A nanobody against a Paenibacillaceae helix-turn-helix regulator

The starting design is a 112-residue nanobody that sits against a mostly helical surface of its target, a helix-turn-helix transcriptional regulator from Paenibacillaceae. Nothing here is measured in a lab: every structure and outcome is a computed prediction.

Target sequence: MNQEVIIFGQVIQRLRKVKNMTQEKLSETANLERTFISYLENGHKVPSLITVFQLANGLGIEASSLIKMVEDEIKRSRKR

Starting design: EVQLVESGGGLVQAGGSLRLSCVASGIIDEDSIMAWYRQPPGNERDWVATIWSSYTDYADSVKGRFTVSRDNAKNTLYLQMNSLEPEDTATYYCWDDDRKIWGQGTLVTVSS

Co-folded model of the target and the binder:
């Protein structure tokens, strides 16, 4: 399992939960299927570039900020 | 065990300002996700603002009026609240998403 995909899913889940959003709510705002969001959050699917933009929009943040957060989290996990 | 302690709440007139602090008893990771929430009397806890590294995000109801920041050297998270409205009356809670811990809350009352 690719580390970047796992961490991406974890970041999505953390951001969603911090905002008190359910997977169903994020599916609505991101225009993605709820089951696909579940797979992404658990690291079972690789997101396309378009999917990354959809998730960022659904979470109400810039896609560049989302990717920066993922990059920072990858660096944190390697230091551990 | 790390604990979060909020302070700075109180009674303020509408249009006024308050600055809330959340002090951690241990080191706050500079890349951690931290957030402010509020619970109006008799209602559920609502998300207010999130800070992570240098990125910030706000609930629509507080955008332009509230600013979240942190001072990692002091292990402190701040919420600057300007142009306060009676609807901002709530107990405000600090959240550390890395540790999954809440502070005990500080009450803000905004009078009309």
């Amino acid at each position: 399992m690719n580390q970047e995909v796992i961490i991406f899913g974890q970041v999505i889940q953390r951001l969603r939960k911090v905002k008190n959003m359910t997977q169903e709510k994020l599916s609505e705002t991101a225009n993605l299927e709820r089951t696909f969001i579940s797979y992404l959050e658990n690291g079972h699917k690789v997101p396309s570039l378009i999917t990354v933009f959809q998730l960022a929009n659904g979470l109400g943040i810039e896609a560049s900020s989302l990717i920066k957060m993922v990059e920072d989290e990858i660096k944190r996990s390697r230091k551990r | 065990e790390v604990q979060l302690v909020e302070s700075g709440g109180g009674l303020v007139q509408a249009g006024g300002s308050l600055r809330l602090s959340c002090v951690a008893s241990g080191i706050i990771d500079e890349d951690s996700i931290m957030a402010w929430y509020r619970q109006p009397p008799g209602n559920e806890r609502d998300w207010v603002a999130t800070i992570w590294s240098s990125y910030t995000d706000y609930a629509d109801s507080v955008k332009g009026r509230f600013t979240v920041s942190r001072d990692n050297a002091k292990n402190t998270l701040y919420l600057q609240m300007n142009s306060l409205e009676p609807e901002d009356t709530a107990t405000y809670y600090c959240w550390d998403d890395d540790r999954k811990i809440w502070g005990q809350g500080t009450l803000v009352t905004v009078s009309s």

Residues are numbered sequentially along each chain, not by an antibody scheme. The binder's D29, D57, D97 and D98 form salt bridges among the target's R14, K19 and R76. Its framework residues Y37 and W47 meet target V18, while W52 and Y55 in CDR2 cover a patch formed by target I61, S65 and M69. Each variant mutates the baseline, the best binder so far, which changes only when a variant beats it.

We begin with Y55F and D98K. Y55 rests on target I61 and S65, and D98 in CDR3 forms salt bridges with target R14 and R76. The variant is predicted to lower affinity sharply and has no reliable pose. Lysine between two arginines would turn attraction into repulsion, though the loss of the tyrosine hydroxyl may also matter.

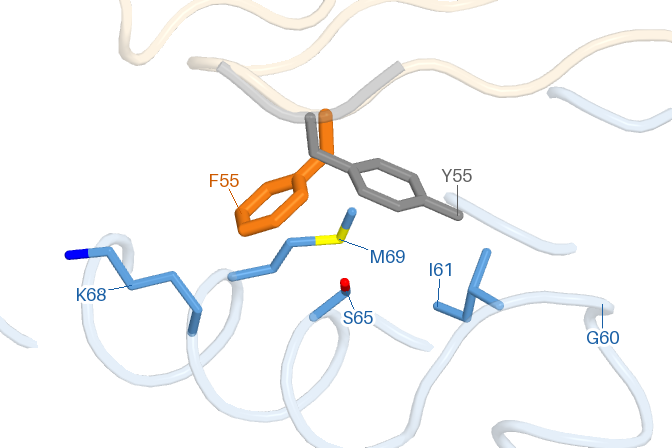
Y55F near target I61 and S65, with the old side chain gray, the new one orange and target residues blue. Dashes in these pictures mark polar contacts in a single prediction; the text follows the consensus of the predictions, so the two can differ.

D31Y and I33E both lie in CDR1. D31 sits near the like-charged target D72 and meets target R76 through packing and a backbone hydrogen bond, while I33 leans on target R14. The variant shows greatly reduced predicted binding, with no dependable placement. Tyrosine may be too bulky, or glutamate a poor substitute for nonpolar packing.

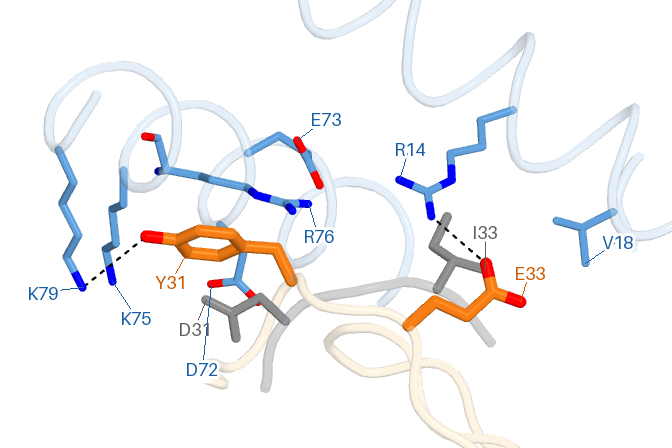
D31Y and I33E near target R14, D72 and R76.

Next, Y55F is paired with D57G in CDR2. Y55 lies against target I61 and S65, and D57 makes a salt bridge with target K19. The pair is predicted to weaken binding, and the pose is uncertain. Glycine cannot keep that bridge, a plausible cost, although neither mutation is tested alone.

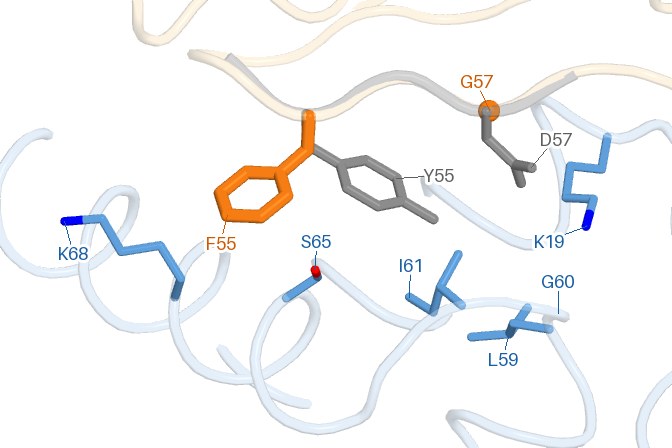
Y55F and D57G laid onto the baseline's pose, near target K19, I61 and S65.

S32T adds a methyl group to a CDR1 serine that only grazes target R76. With it, the complex is predicted to be much weaker and has no trustworthy geometry. The contacts do not explain so large an effect.

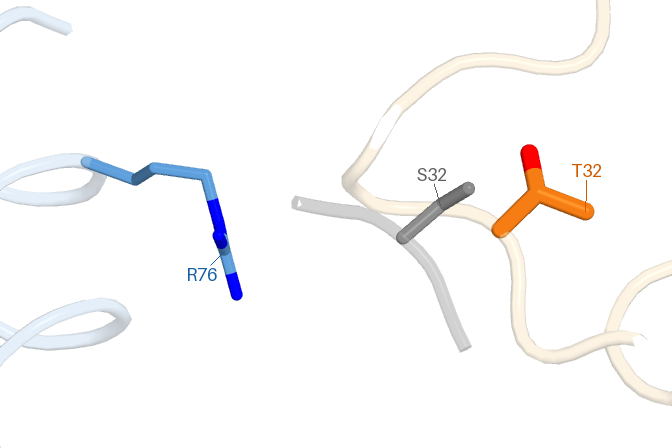
S32T beside target R76.

Y55K replaces the ring lying on target I61 and S65 with a flexible, positively charged chain. Predicted association is strongly disfavored relative to the baseline, and no convincing pose emerges. A charge is probably costly to bury against this partly nonpolar patch.

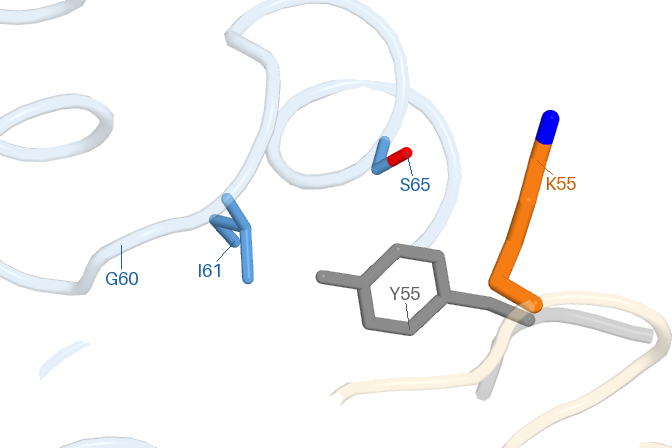
Y55K near target G60, I61 and S65.

I33L and D98P alter the isoleucine resting on target R14 and the aspartate bridging target R14 and R76. Their predicted effect on binding is neutral, so neither is kept. P98 loses the salt bridges, but L33 reaches target V18 as well as R14, and binder W52 gains packing on R14 and a hydrogen bond to target E73. These gains may offset the losses.

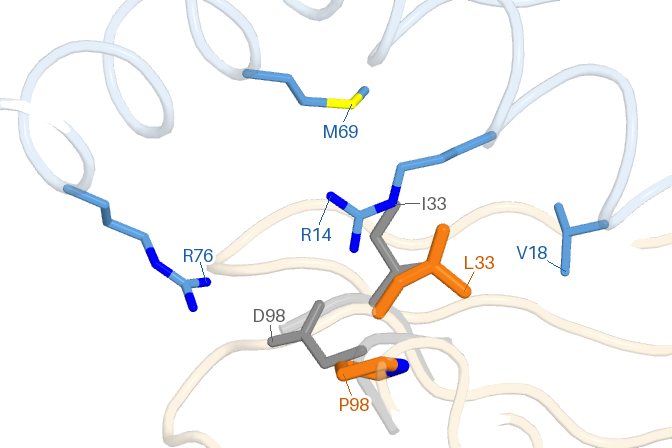
I33L and D98P near target R14, V18 and R76.

W52K and D97Y change the tryptophan covering target M69 and the CDR3 aspartate that pairs with target R14 and touches V18. The variant is predicted to be strongly affinity-lowering, with no reliable pose. Losing either the aromatic cover or the salt bridge could be responsible.

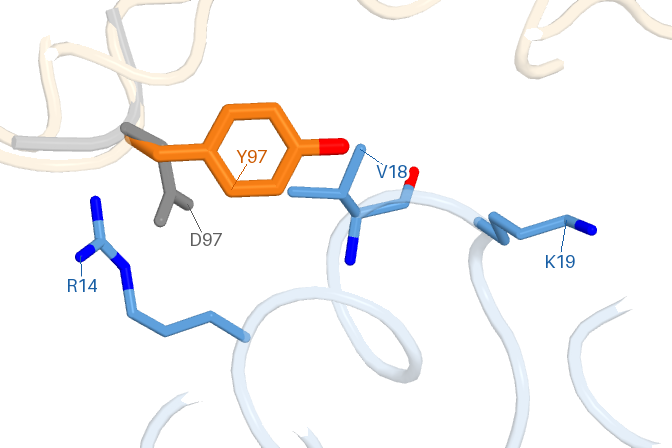
D97Y laid onto the baseline's pose, near target R14, V18 and K19.

D98E lengthens the side chain bridging target R14 and R76 by one carbon. The variant shows far poorer predicted binding and cannot be placed with confidence. Since the charge is unchanged, the geometry of the acidic group seems to matter in this baseline.

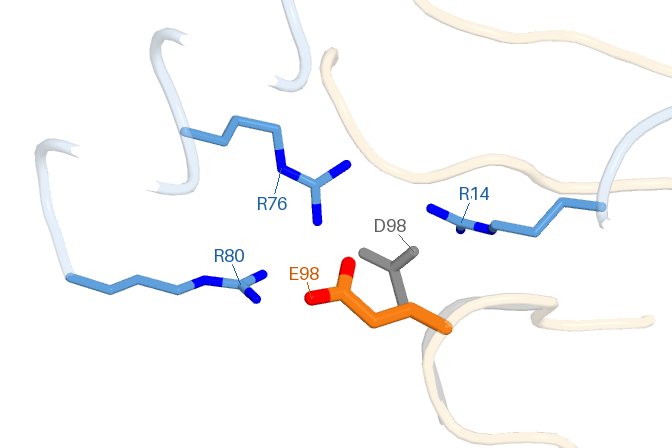
D98E laid onto the baseline's pose, near target R14, R76 and R80.

D57Y and D98G replace the aspartates paired with target K19 and with target R14 and R76, respectively. Together they are predicted to weaken binding greatly, leaving the pose unresolved. Removing salt bridges at two separate sites is a likely cause.

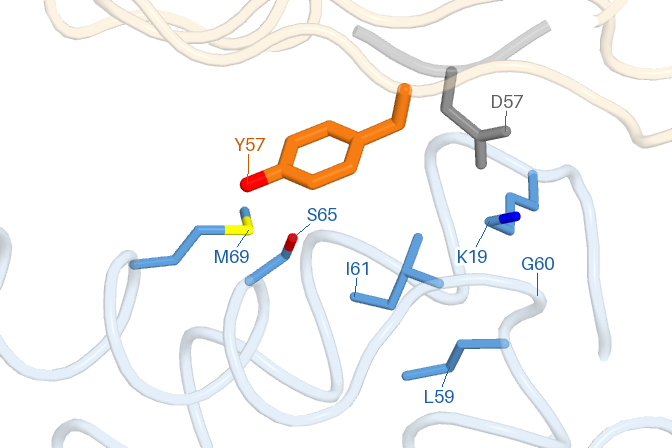
D57Y near target K19, L59 and I61.

D98G alone removes the side chain that bridges target R14 and R76. The modelled complex is much weaker, again without a dependable pose. Losing D98 is therefore enough to undermine the starting design, presumably because its bridges help hold the binder in place.

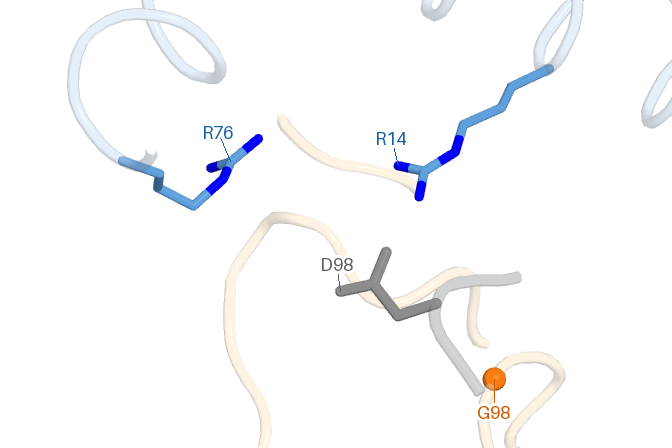
D98G near target R14 and R76.

Y55I swaps the ring on target I61 and S65 for a branched hydrocarbon. Predicted association is favored over the baseline, and this variant becomes the new baseline. I55 keeps the S65 contact and trades I61 for target K68 and M69. A compact nonpolar group probably fits well against the methionine and the hydrocarbon stem of the lysine.

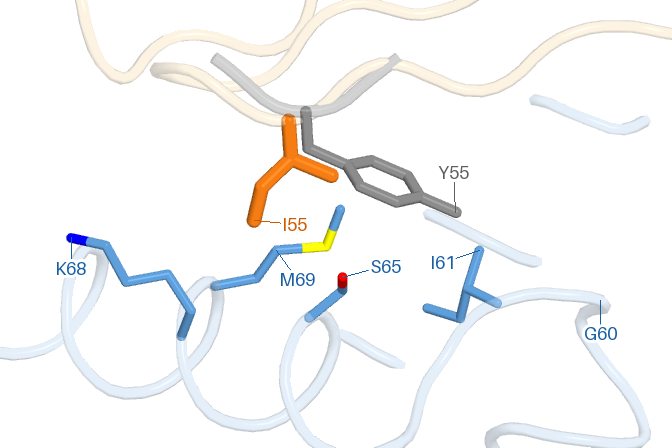
Y55I near target I61, S65, K68 and M69.

On that baseline, I33F and D98G change the isoleucine on target R14 and the aspartate bridging target R14 and R76. The predicted effect is positive, and both mutations are carried forward. F33 spreads over target R14, L15 and V18, while binder W52 gains packing on R14 and E73 and a hydrogen bond to E73. G98 only brushes R14. Since D98G alone hurt earlier, broader packing by F33 is a plausible source of the gain, but F33 is not isolated and I55 is now present too.

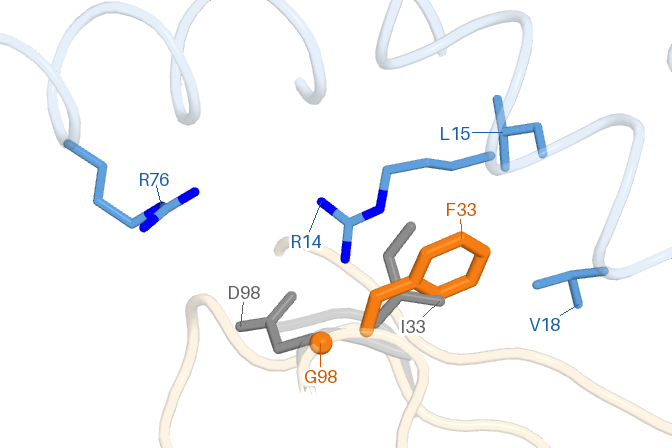
I33F and D98G near target R14, L15, V18 and R76.

F33L and W52Y shrink two aromatic residues. F33 covers target R14, L15 and V18, while W52 touches target V11, R14, L15 and E73 and hydrogen-bonds to E73. The variant is predicted to preserve affinity, so the baseline stands. L33 loses L15, whereas Y52 packs against V11, L15, M69 and E73 and hydrogen-bonds to R14 and E73. Binder D29 also gains a salt bridge with target R76. These changes appear to balance.

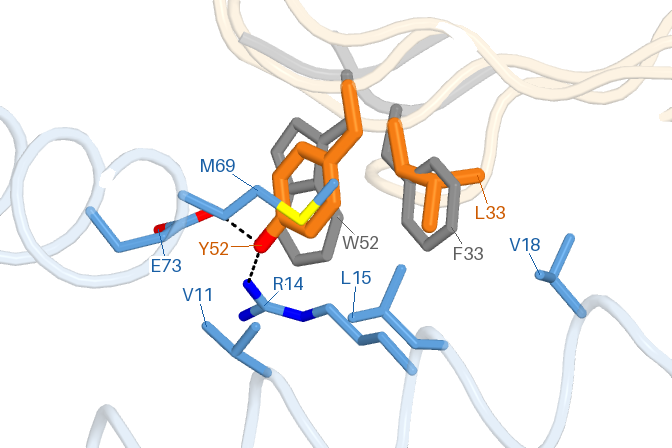
W52Y and F33L near target V11, R14, L15, V18, M69 and E73.

T50V and I55T are both in CDR2, where T50 now only grazes target V18 and I55 rests on target S65 and M69. The variant shows much lower predicted binding. Both new residues keep the same partners, though binder S53 loses its packing on M69. A polar threonine may suit the methionine poorly, but the contacts explain little and T50V could contribute.

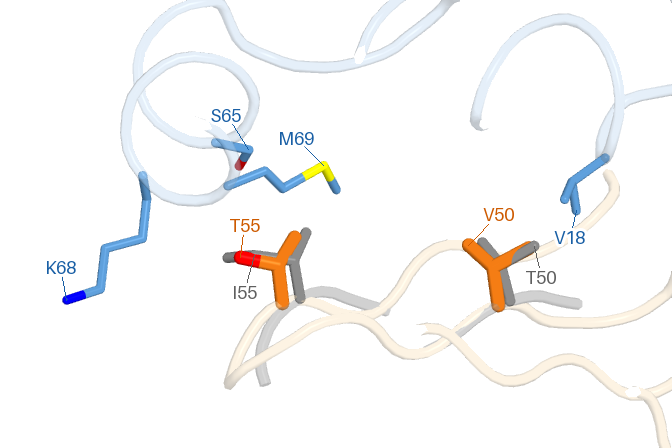
I55T and T50V near target V18, S65 and M69.

W52Y alone replaces the tryptophan that touches target V11, R14 and L15 and hydrogen-bonds to target E73. It is predicted to weaken binding. Y52 keeps that hydrogen bond but packs only on target M69, which binder S53 no longer touches. Here the smaller ring seems to leave the surface around V11 and L15 uncovered. Its better showing alongside L33 suggests that its fit depends on the other residues present.

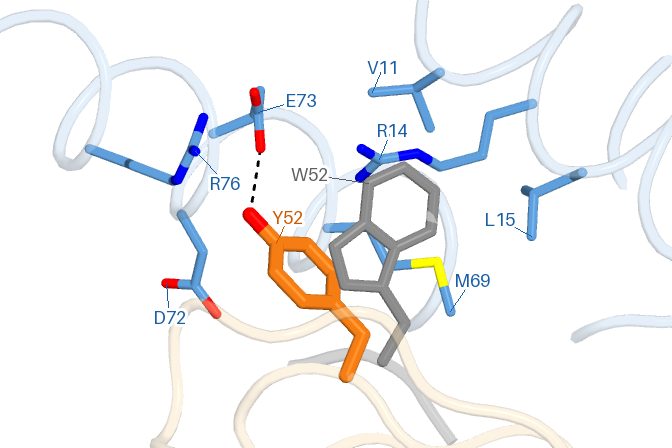
W52Y near target V11, R14, L15, M69 and E73.

W52Y with G98D changes that same tryptophan, on target V11, R14, L15 and E73, and the glycine that skims R14. The complex is predicted to be tighter, and both mutations enter the baseline. D98 recovers its salt bridges with target R14 and R76, while Y52 packs on V11 and M69 and hydrogen-bonds to R14 and E73. Because W52Y alone was unfavorable, restoring D98 makes the difference, perhaps by holding R14 where tyrosine can reach it. Whether Y52 beats W52 in this setting is untested.

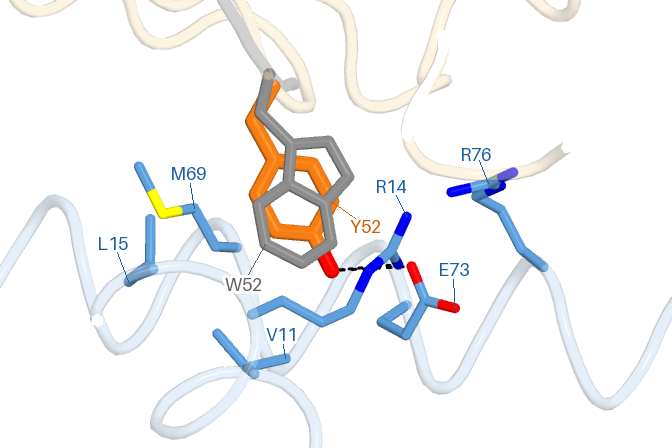
W52Y near target V11, R14, M69, E73 and R76.

S32D and F33Y alter the serine grazing target R76 and the ring covering target R14, L15 and V18. Predicted association is disfavored relative to the baseline. D32 forms no salt bridge, and Y33 keeps the same partners, but binder Y52 loses its packing on target V11 and its hydrogen bond to R14. Either the added charge or the added hydroxyl may disturb this cluster.

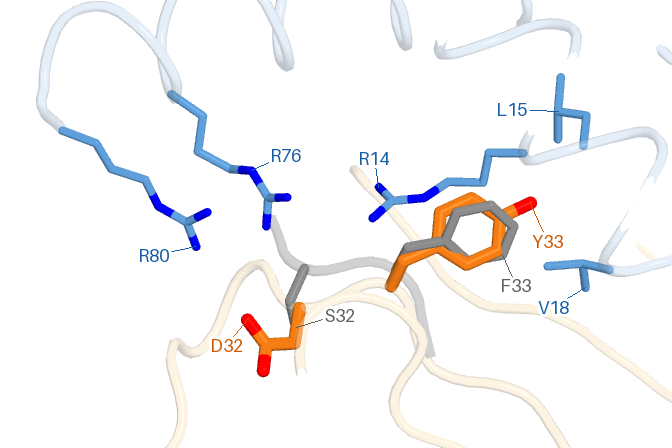
F33Y and S32D near target R14, L15, V18 and R76.

S53N changes a CDR2 serine that touches target M69 and D72 and hydrogen-bonds to D72, while W95F changes a CDR3 tryptophan with only slight contact to target V18. The predicted effect is negative. N53 keeps the hydrogen bond but loses the packing, and F95 has no persistent target contact. Binder Y37 also loses packing on V18, and Y52 shifts from target V11 toward D72. Poorer nonpolar coverage is a likely reason, with neither mutation isolated.

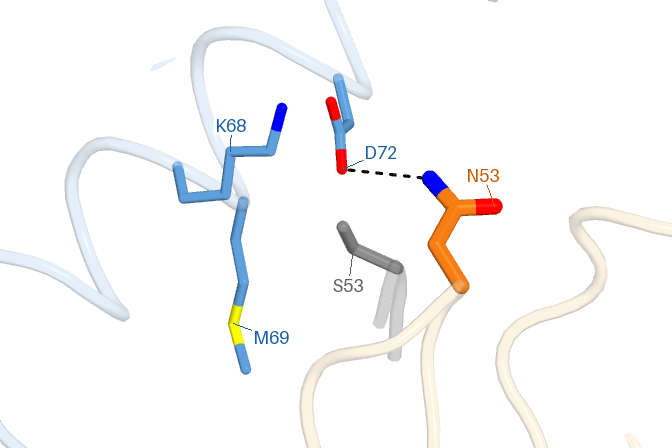
S53N near target K68, M69 and D72.

The best design overall carries I33F, W52Y and Y55I, with D98 restored. Its modelled interface is confident, and it is predicted to bind far better than the starting design.

Final design: EVQLVESGGGLVQAGGSLRLSCVASGIIDEDSFMAWYRQPPGNERDWVATIYSSITDYADSVKGRFTVSRDNAKNTLYLQMNSLEPEDTATYYCWDDDRKIWGQGTLVTVSS

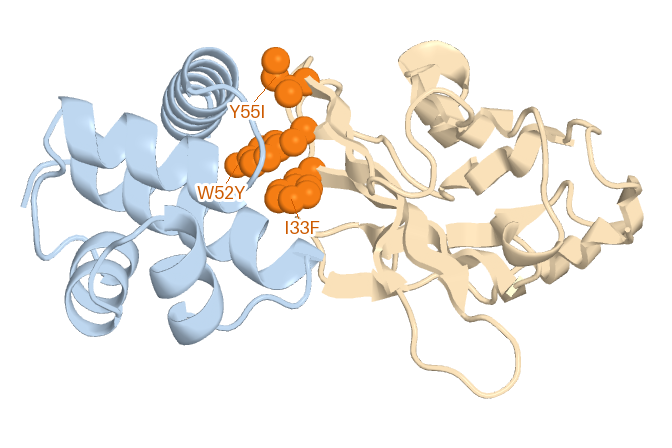
The final complex, with the target pale blue, the binder pale orange and side chains that differ from the start as orange spheres.

For this target, the predictions favor nonpolar packing surrounded by well-placed aspartates. Binder position 33 suits a hydrophobic residue, with phenylalanine covering target R14, L15 and V18, and framework Y37 and W47 also meet V18. Position 55 favors isoleucine against target S65, K68 and M69. Position 52 suits an aromatic residue that can hydrogen-bond to target E73, tyrosine being favored when F33 and D98 accompany it, and a small serine at 53 fits beside target M69 and D72. Binder D29, D57, D97 and D98 supply the salt bridges to target R14, K19 and R76.

The predictions argue against charged or polar residues at 55, threonine at 32, glutamate at 98, and removing D98 without compensating packing. Enlarging S53 or replacing D57 or D97 also looks risky, although those mutations appear only in pairs.